The target was restriction endonuclease subunit S from Turicibacter sanguinis, possibly a single domain of it.

Target sequence: MSNVSKVQLKDLAVEMYQGINTVADKVQYYDEGVKILQAKHIKKGYIDFSDARNISREDYNKYKEKYQPRINDILMSNIGTIGKSILVEEEQQYVIAWNIFMIRLKESVYARYINYYFQRLEKINYYEKFMTGNATKFINKTTMAEIEFLLPPLKEQQKIAEILSSVDAAIEKTEQVIAKTEEIKKGLMQQLLTKGIGHTEYKNSELGEIPLKWEIKQLKDLLEIKYGNG

Starting minibinder sequence: MSDFPFNSSSSMGAILDAAAKVLAALLKEFNDDDDDDKSSGDRRHRLRRRLRRLRDLLFAFFEPDPDDDDGSTMTYSELYAEIKEMPHE

Predicted starting complex, target first:
């Protein structure tokens, strides 16, 4: 008996639906309030709320029971960058807009495994075969429900997700160090180009504060120096 | 070593064990290496590339074919060599 089964998303989900259609439901936006998430706010491994719009506390209270994500929900963009997904790992006060598809899974599957499976599908451009229109890339609920998964036993699902999570954590940590090192390197280069190494006396110039012994040259002056000095 | 294998996915279990060992080896080499020929920035870029390659190879094994034992099996040594053979030039 094989212990890997081929199943459809509809067989794994308790609920699947799009978020609030703010136009149809006449939901207004405000400068302050409770965040409403759109597909563009789903990033690699996190949700960026910084430019998310706000709805009133009253509308949040009206919609939160259905449209506030819960831990282990998967959120997926269904328009534009179709198939970008994120696993909800903490409960926060926000709701989702119609361009986010929410997937709530049965307890019989490991949500992090399913989210990694979605990430693989995105990487191999799986969703391009389900395009329903030329003007706007879109995937509907019926097409989502029919996505096929290779589902190993729960213990294997957990092991696969555990290894991938460890690799991703190491990648993220390495990327953070690389980014910090590049900012330091950029700052040191700026200092070397303007302040120099080992100088303690400075003067004001049209380029800002520079070492006292430096002179500002134009390119034409350097051409003469280049020929004579090598 | 007992109880690691999965029945019809025994090759998957071996691949997952190899991947965990490769991850540990990459991190250990990074932590143990002196900066012998390059700056620590180059070491970090190399580690990132190798970790991303490991992730990509794991994704390739994510959908095993249960009827194709030859196509889904990779040993630790083979996986490690695949990861370490990053092109520089």

Nothing here was measured: every structure and outcome was computed.

## Step 1: P64L

The binder's Pro64, in a loop, rested against the target's Leu150. With P64L, the design was superior by the score and became the reference, the design on which later swaps were built and judged. Leu64 only grazed Leu150, but the binder's Met12, Leu16 and Ala19 gained contacts. Removing proline's backbone constraint may have let the binder settle differently.

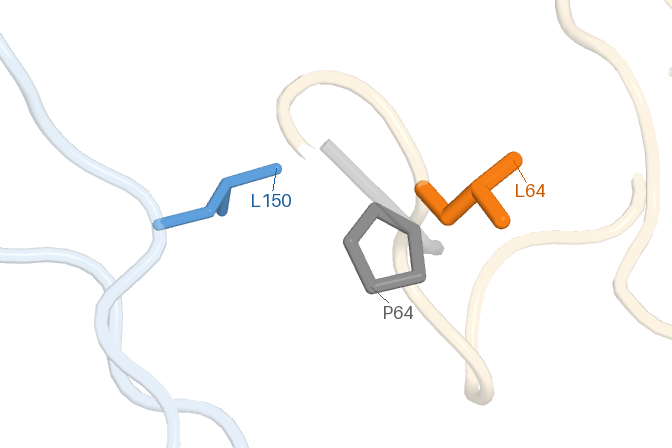
P64L beside Leu150, with the old side chain gray, the new one orange and target residues blue. Here and below, any dashes link polar atoms that lie close in one sampled model; a bond that most other predictions lack is treated as absent in the text.

## Step 2: R52K

Arg52, in binder helix 2, touched the target's Ile171 and formed a salt bridge with Glu175. R52K left the score about level and was not kept. Lysine preserved both interactions, suggesting that either long, positive side chain suited this spot.

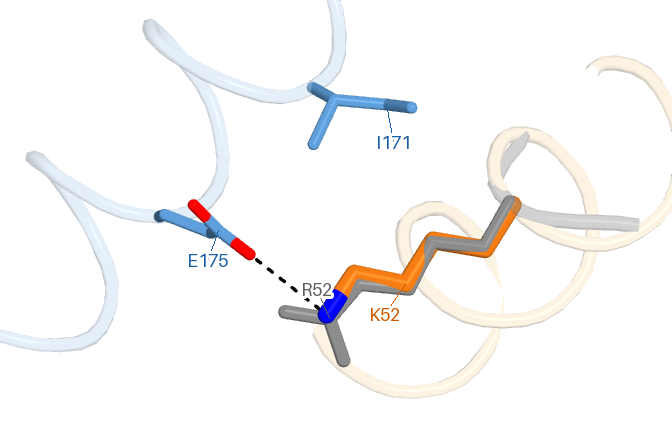
R52K with the target's Ile171 and Glu175.

## Step 3: A19E and L51M

Ala19, in binder helix 1, contacted the target's Ile163, while Leu51, in helix 2, lay against Ala170 and Ile171. Together, A19E and L51M were far inferior by the score and were discarded. The complex could not be modelled reliably. A charge beside nonpolar Ile163 was a plausible cause, but methionine might also have fitted poorly, and neither swap was tested alone.

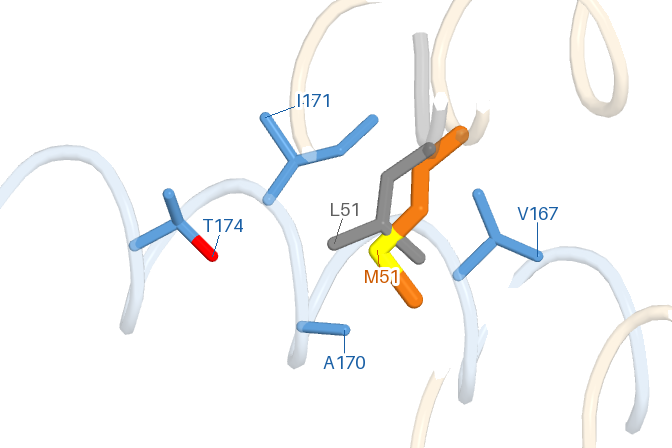
L51M with the target's Val167, Ala170, Ile171 and Thr174.

## Step 4: H88A

His88, in binder helix 3, had no consistent contact with the target. The score hardly moved with H88A, so the reference stood. Alanine made no lasting contact either, as expected away from the interface.

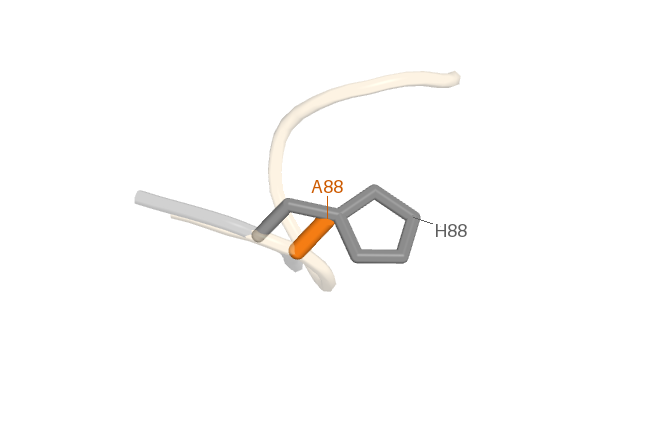
H88A, with no target residue near enough to draw.

## Step 5: F62T

Phe62, in binder helix 2, nestled among the target's Tyr113, Tyr116, Tyr117, Arg120 and Leu164. F62T proved inferior by the score and was dropped. Threonine reached only Tyr117, touching it and making a backbone hydrogen bond. It was probably too small and polar to fill this aromatic pocket.

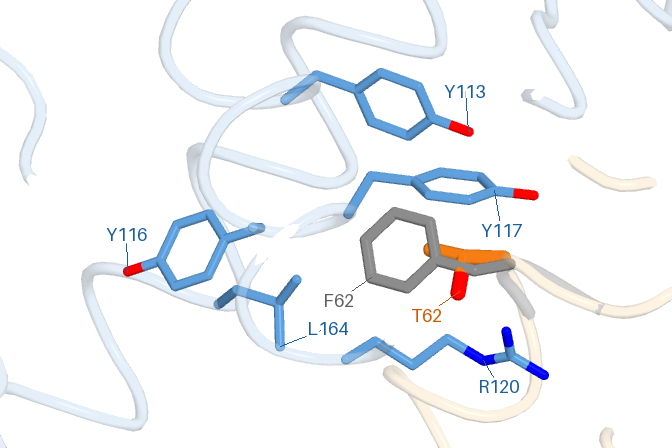
F62T among the target's Tyr113, Tyr116, Tyr117, Arg120 and Leu164.

## Step 6: D56L

Asp56, also in binder helix 2, formed a salt bridge with the target's Lys123. D56L scored about the same and was set aside. Leucine merely brushed Lys123, so the lost charge pair apparently contributed little.

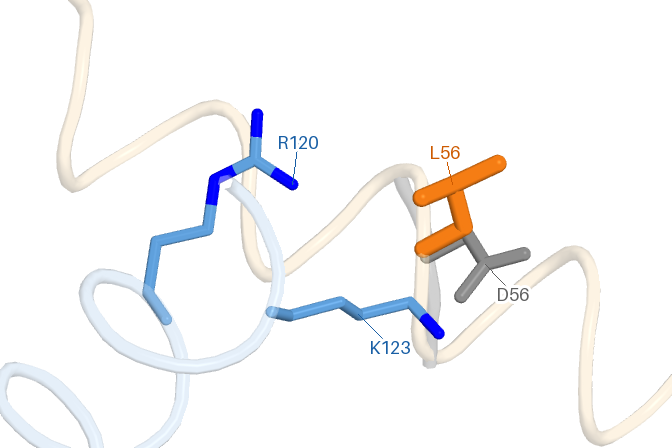
D56L near the target's Arg120 and Lys123.

## Step 7: E63M

Glu63, at the end of binder helix 2, lay against the target's Arg120 and paired with its charge. E63M made no clear difference to the score and was not adopted. Methionine touched Arg120 and Ile124, perhaps making up for the salt bridge with nonpolar contact.

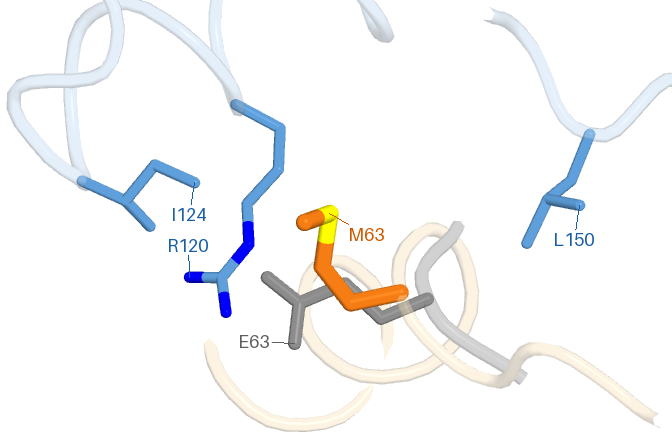
E63M with the target's Arg120, Ile124 and Leu150.

## Step 8: R55A

Arg55, in binder helix 2, formed a salt bridge with the target's Asp168, hydrogen-bonded to Gln119 and touched Val167 and Ile171, though it sat near the like charge of Lys123. By the score, R55A was inferior, and arginine stayed. Alanine scarcely reached Leu164 and Val167. Losing both the charged tip and the long stem probably outweighed any relief from repulsion.

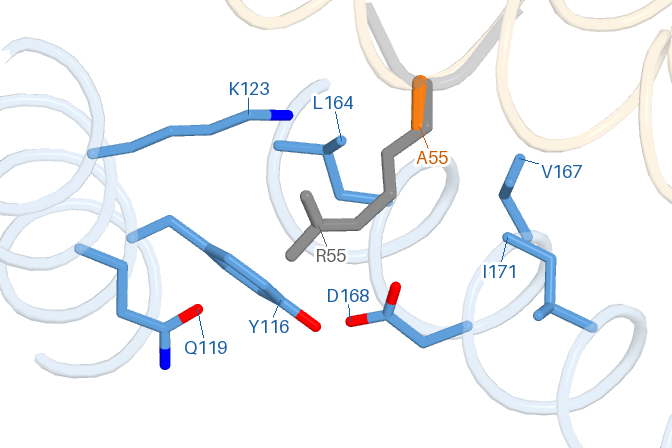
R55A with target residues including Gln119, Lys123, Val167, Asp168 and Ile171.

## Step 9: D67E

Asp67, in a binder loop, held no stable contact with the target. With D67E the score was essentially unchanged, and so was the reference. Glutamate carried the same charge on a longer side chain but found no steady partner.

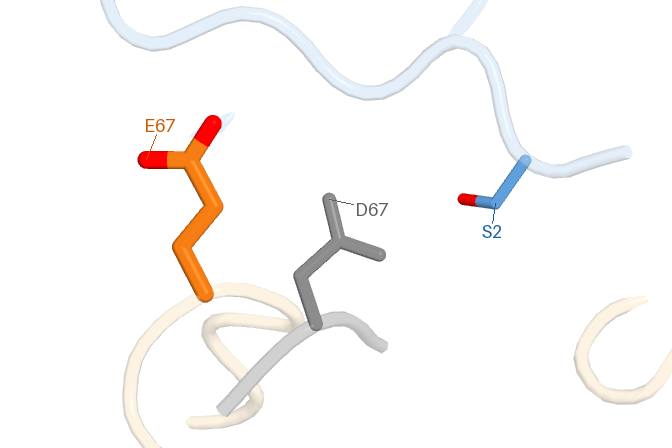
D67E near the target's Ser2.

## Step 10: L23K

Leu23, in binder helix 1, leaned on the target's Ser166 and Val167. L23K was superior by the score and gave the new reference. Lysine kept both contacts and added a hydrogen bond to Ser166. Its hydrocarbon stem and polar tip may have suited this mixed surface, although contacts also shifted elsewhere, including gains for the binder's Met12 and Leu47.

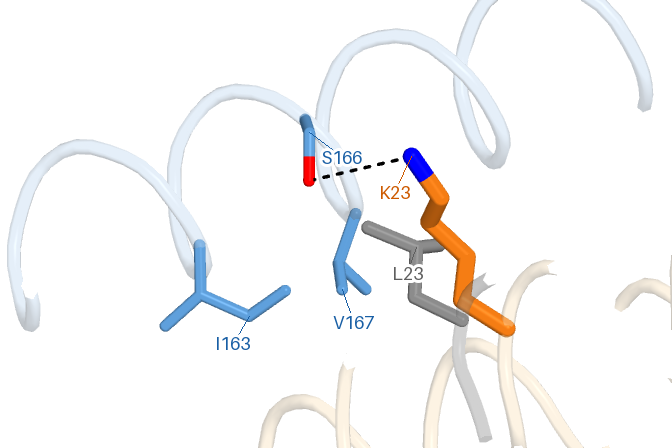
L23K with the target's Ile163, Ser166 and Val167.

## Step 11: L16H

Leu16, in binder helix 1, sat against the target's Lys159 and Ile160. The L16H design was far inferior by the score and was abandoned. No dependable binding pose emerged, leaving no contacts to inspect. A rigid, polar ring probably substituted badly for leucine against isoleucine and the stem of lysine.

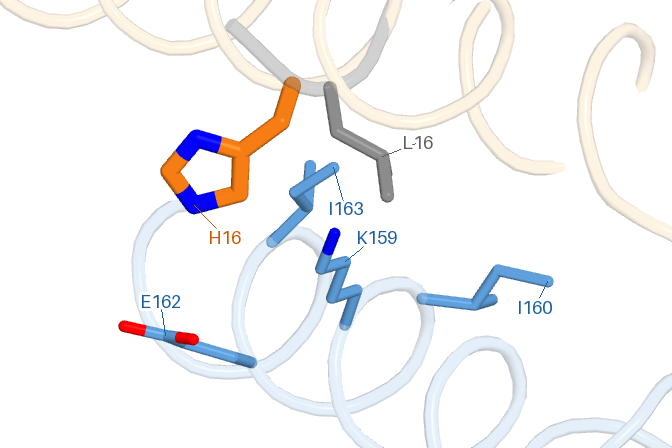
L16H with the target's Lys159, Ile160, Glu162 and Ile163.

## Step 12: G41L and F62Y

Both positions lay in binder helix 2. Gly41 had no regular target contact, whereas Phe62 touched the target's Tyr113, Tyr116, Tyr117, Arg120, Ile160 and Leu164 and made a backbone hydrogen bond to Tyr117. The score rated G41L with F62Y superior, and both entered the reference.

Leu41 reached the target's Ile178 and Thr181, extending the nonpolar contact, and leucine generally favors a helix more than glycine does. Tyr62 kept a ring against Tyr113, Tyr117, Ile160 and Leu164 and hydrogen-bonded to the backbone of Tyr113. Either swap, or both, could have produced the gain.

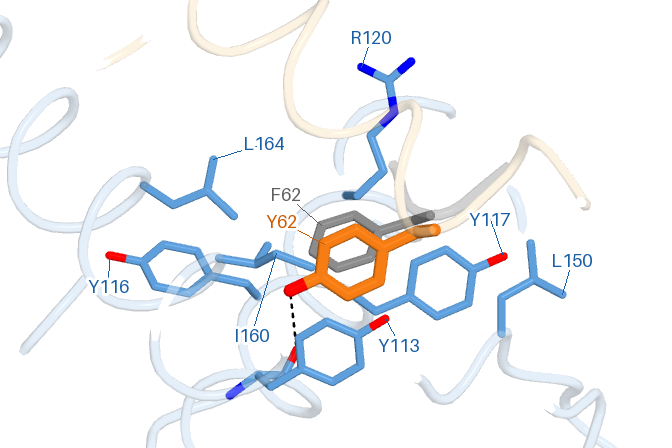
F62Y among target residues including Tyr113, Tyr117, Ile160 and Leu164.

## Step 13: K23L

The binder's Lys23 touched the target's Ser166 and Val167 and hydrogen-bonded to the serine. Reversing the earlier swap with K23L gave a comparable score, and lysine was retained. Leucine kept both contacts without the hydrogen bond. That bond therefore seemed dispensable in this background, which made it an uncertain explanation for step 10.

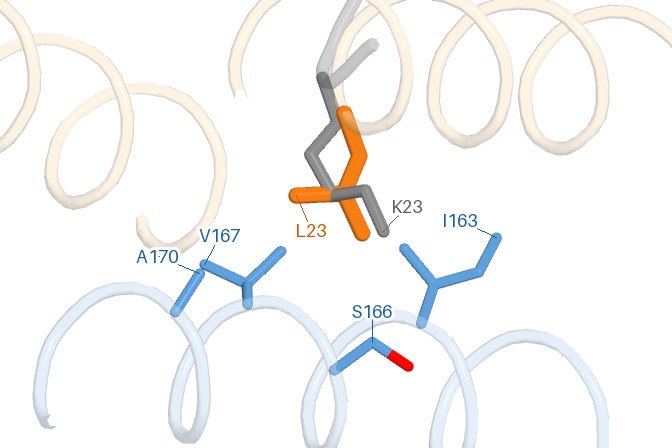
K23L with the target's Ile163, Ser166, Val167 and Ala170.

## Step 14: P66M and S72N

Among the binder's loop residues, Pro66 contacted the target's Ser2 and Val4, while Ser72 had no persistent partner. Combining P66M and S72N gave a design far inferior by the score, and neither was kept. Met66 touched only Val4, Asn72 remained unengaged, and the binder's Asp67 lost a hydrogen bond to Ser2. The loop's hold on the target's N-terminal end may have loosened.

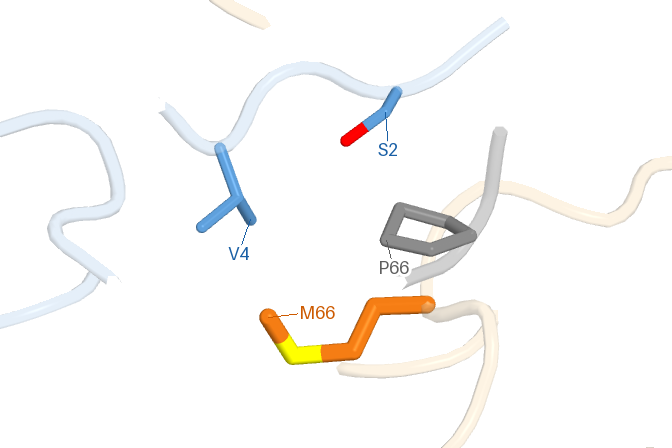
P66M with the target's Ser2 and Val4.

## Step 15: P66M

Here P66M alone replaced the binder proline that met the target's Ser2 and Val4. It was inferior by the score, and the reference held. Methionine made no sustained contact, and the binder's Asp67 lost touch with the target's Met1. Proline's rigidity probably helped position this loop. The larger drop in step 14 hinted that S72N added a cost, which its contacts did not explain.

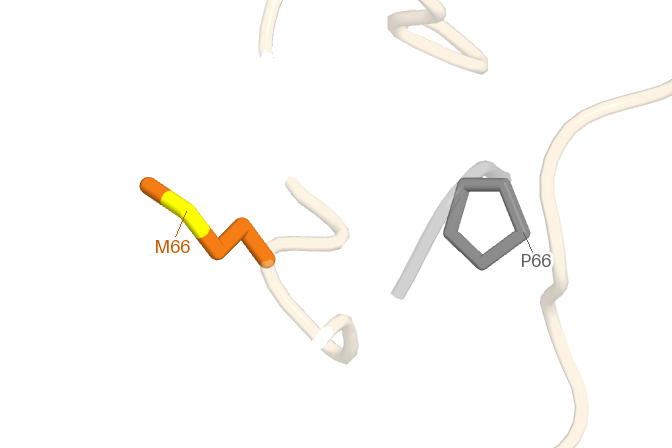
P66M, with the old binder laid onto the new pose and no target residue near enough to draw.

## What the target wanted

The best design carried P64L, L23K, G41L and F62Y. It was far superior to the start by the score, and its interface was predicted with confidence.

Final sequence: MSDFPFNSSSSMGAILDAAAKVKAALLKEFNDDDDDDKSSLDRRHRLRRRLRRLRDLLFAFYELDPDDDDGSTMTYSELYAEIKEMPHE

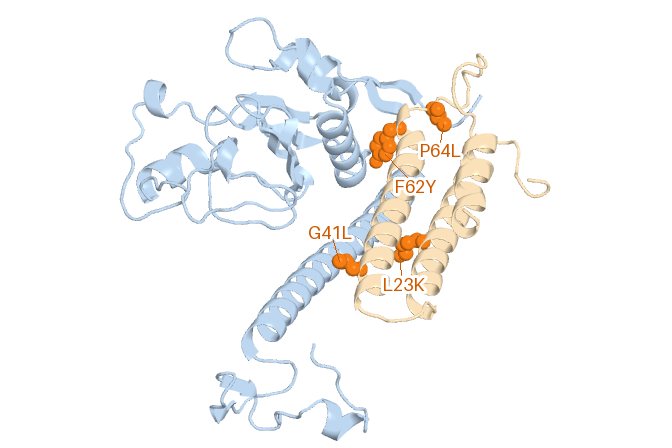
The final complex, with the target pale blue, the binder pale orange and side chains differing from the start as orange spheres.

The predictions favored nonpolar binder side chains along the target helix running through Ile160, Leu164, Val167, Ile171 and Ile178. Leu16, Leu41, Leu51, Leu54, Leu58 and Phe59 supplied much of this surface, although only Leu16 was replaced alone. They also favored an aromatic ring at binder position 62 beside the target's tyrosines, arginine at 55 facing Asp168, and proline at 66 but leucine at 64.

Binder position 52 accepted either arginine or lysine opposite the target's Glu175, position 23 finally accepted lysine or leucine, and the acids at 56 and 63 were individually replaceable. The predictions argued against histidine at 16, shrinking the side chains at 55 or 62, methionine at 66, and the combination of A19E with L51M.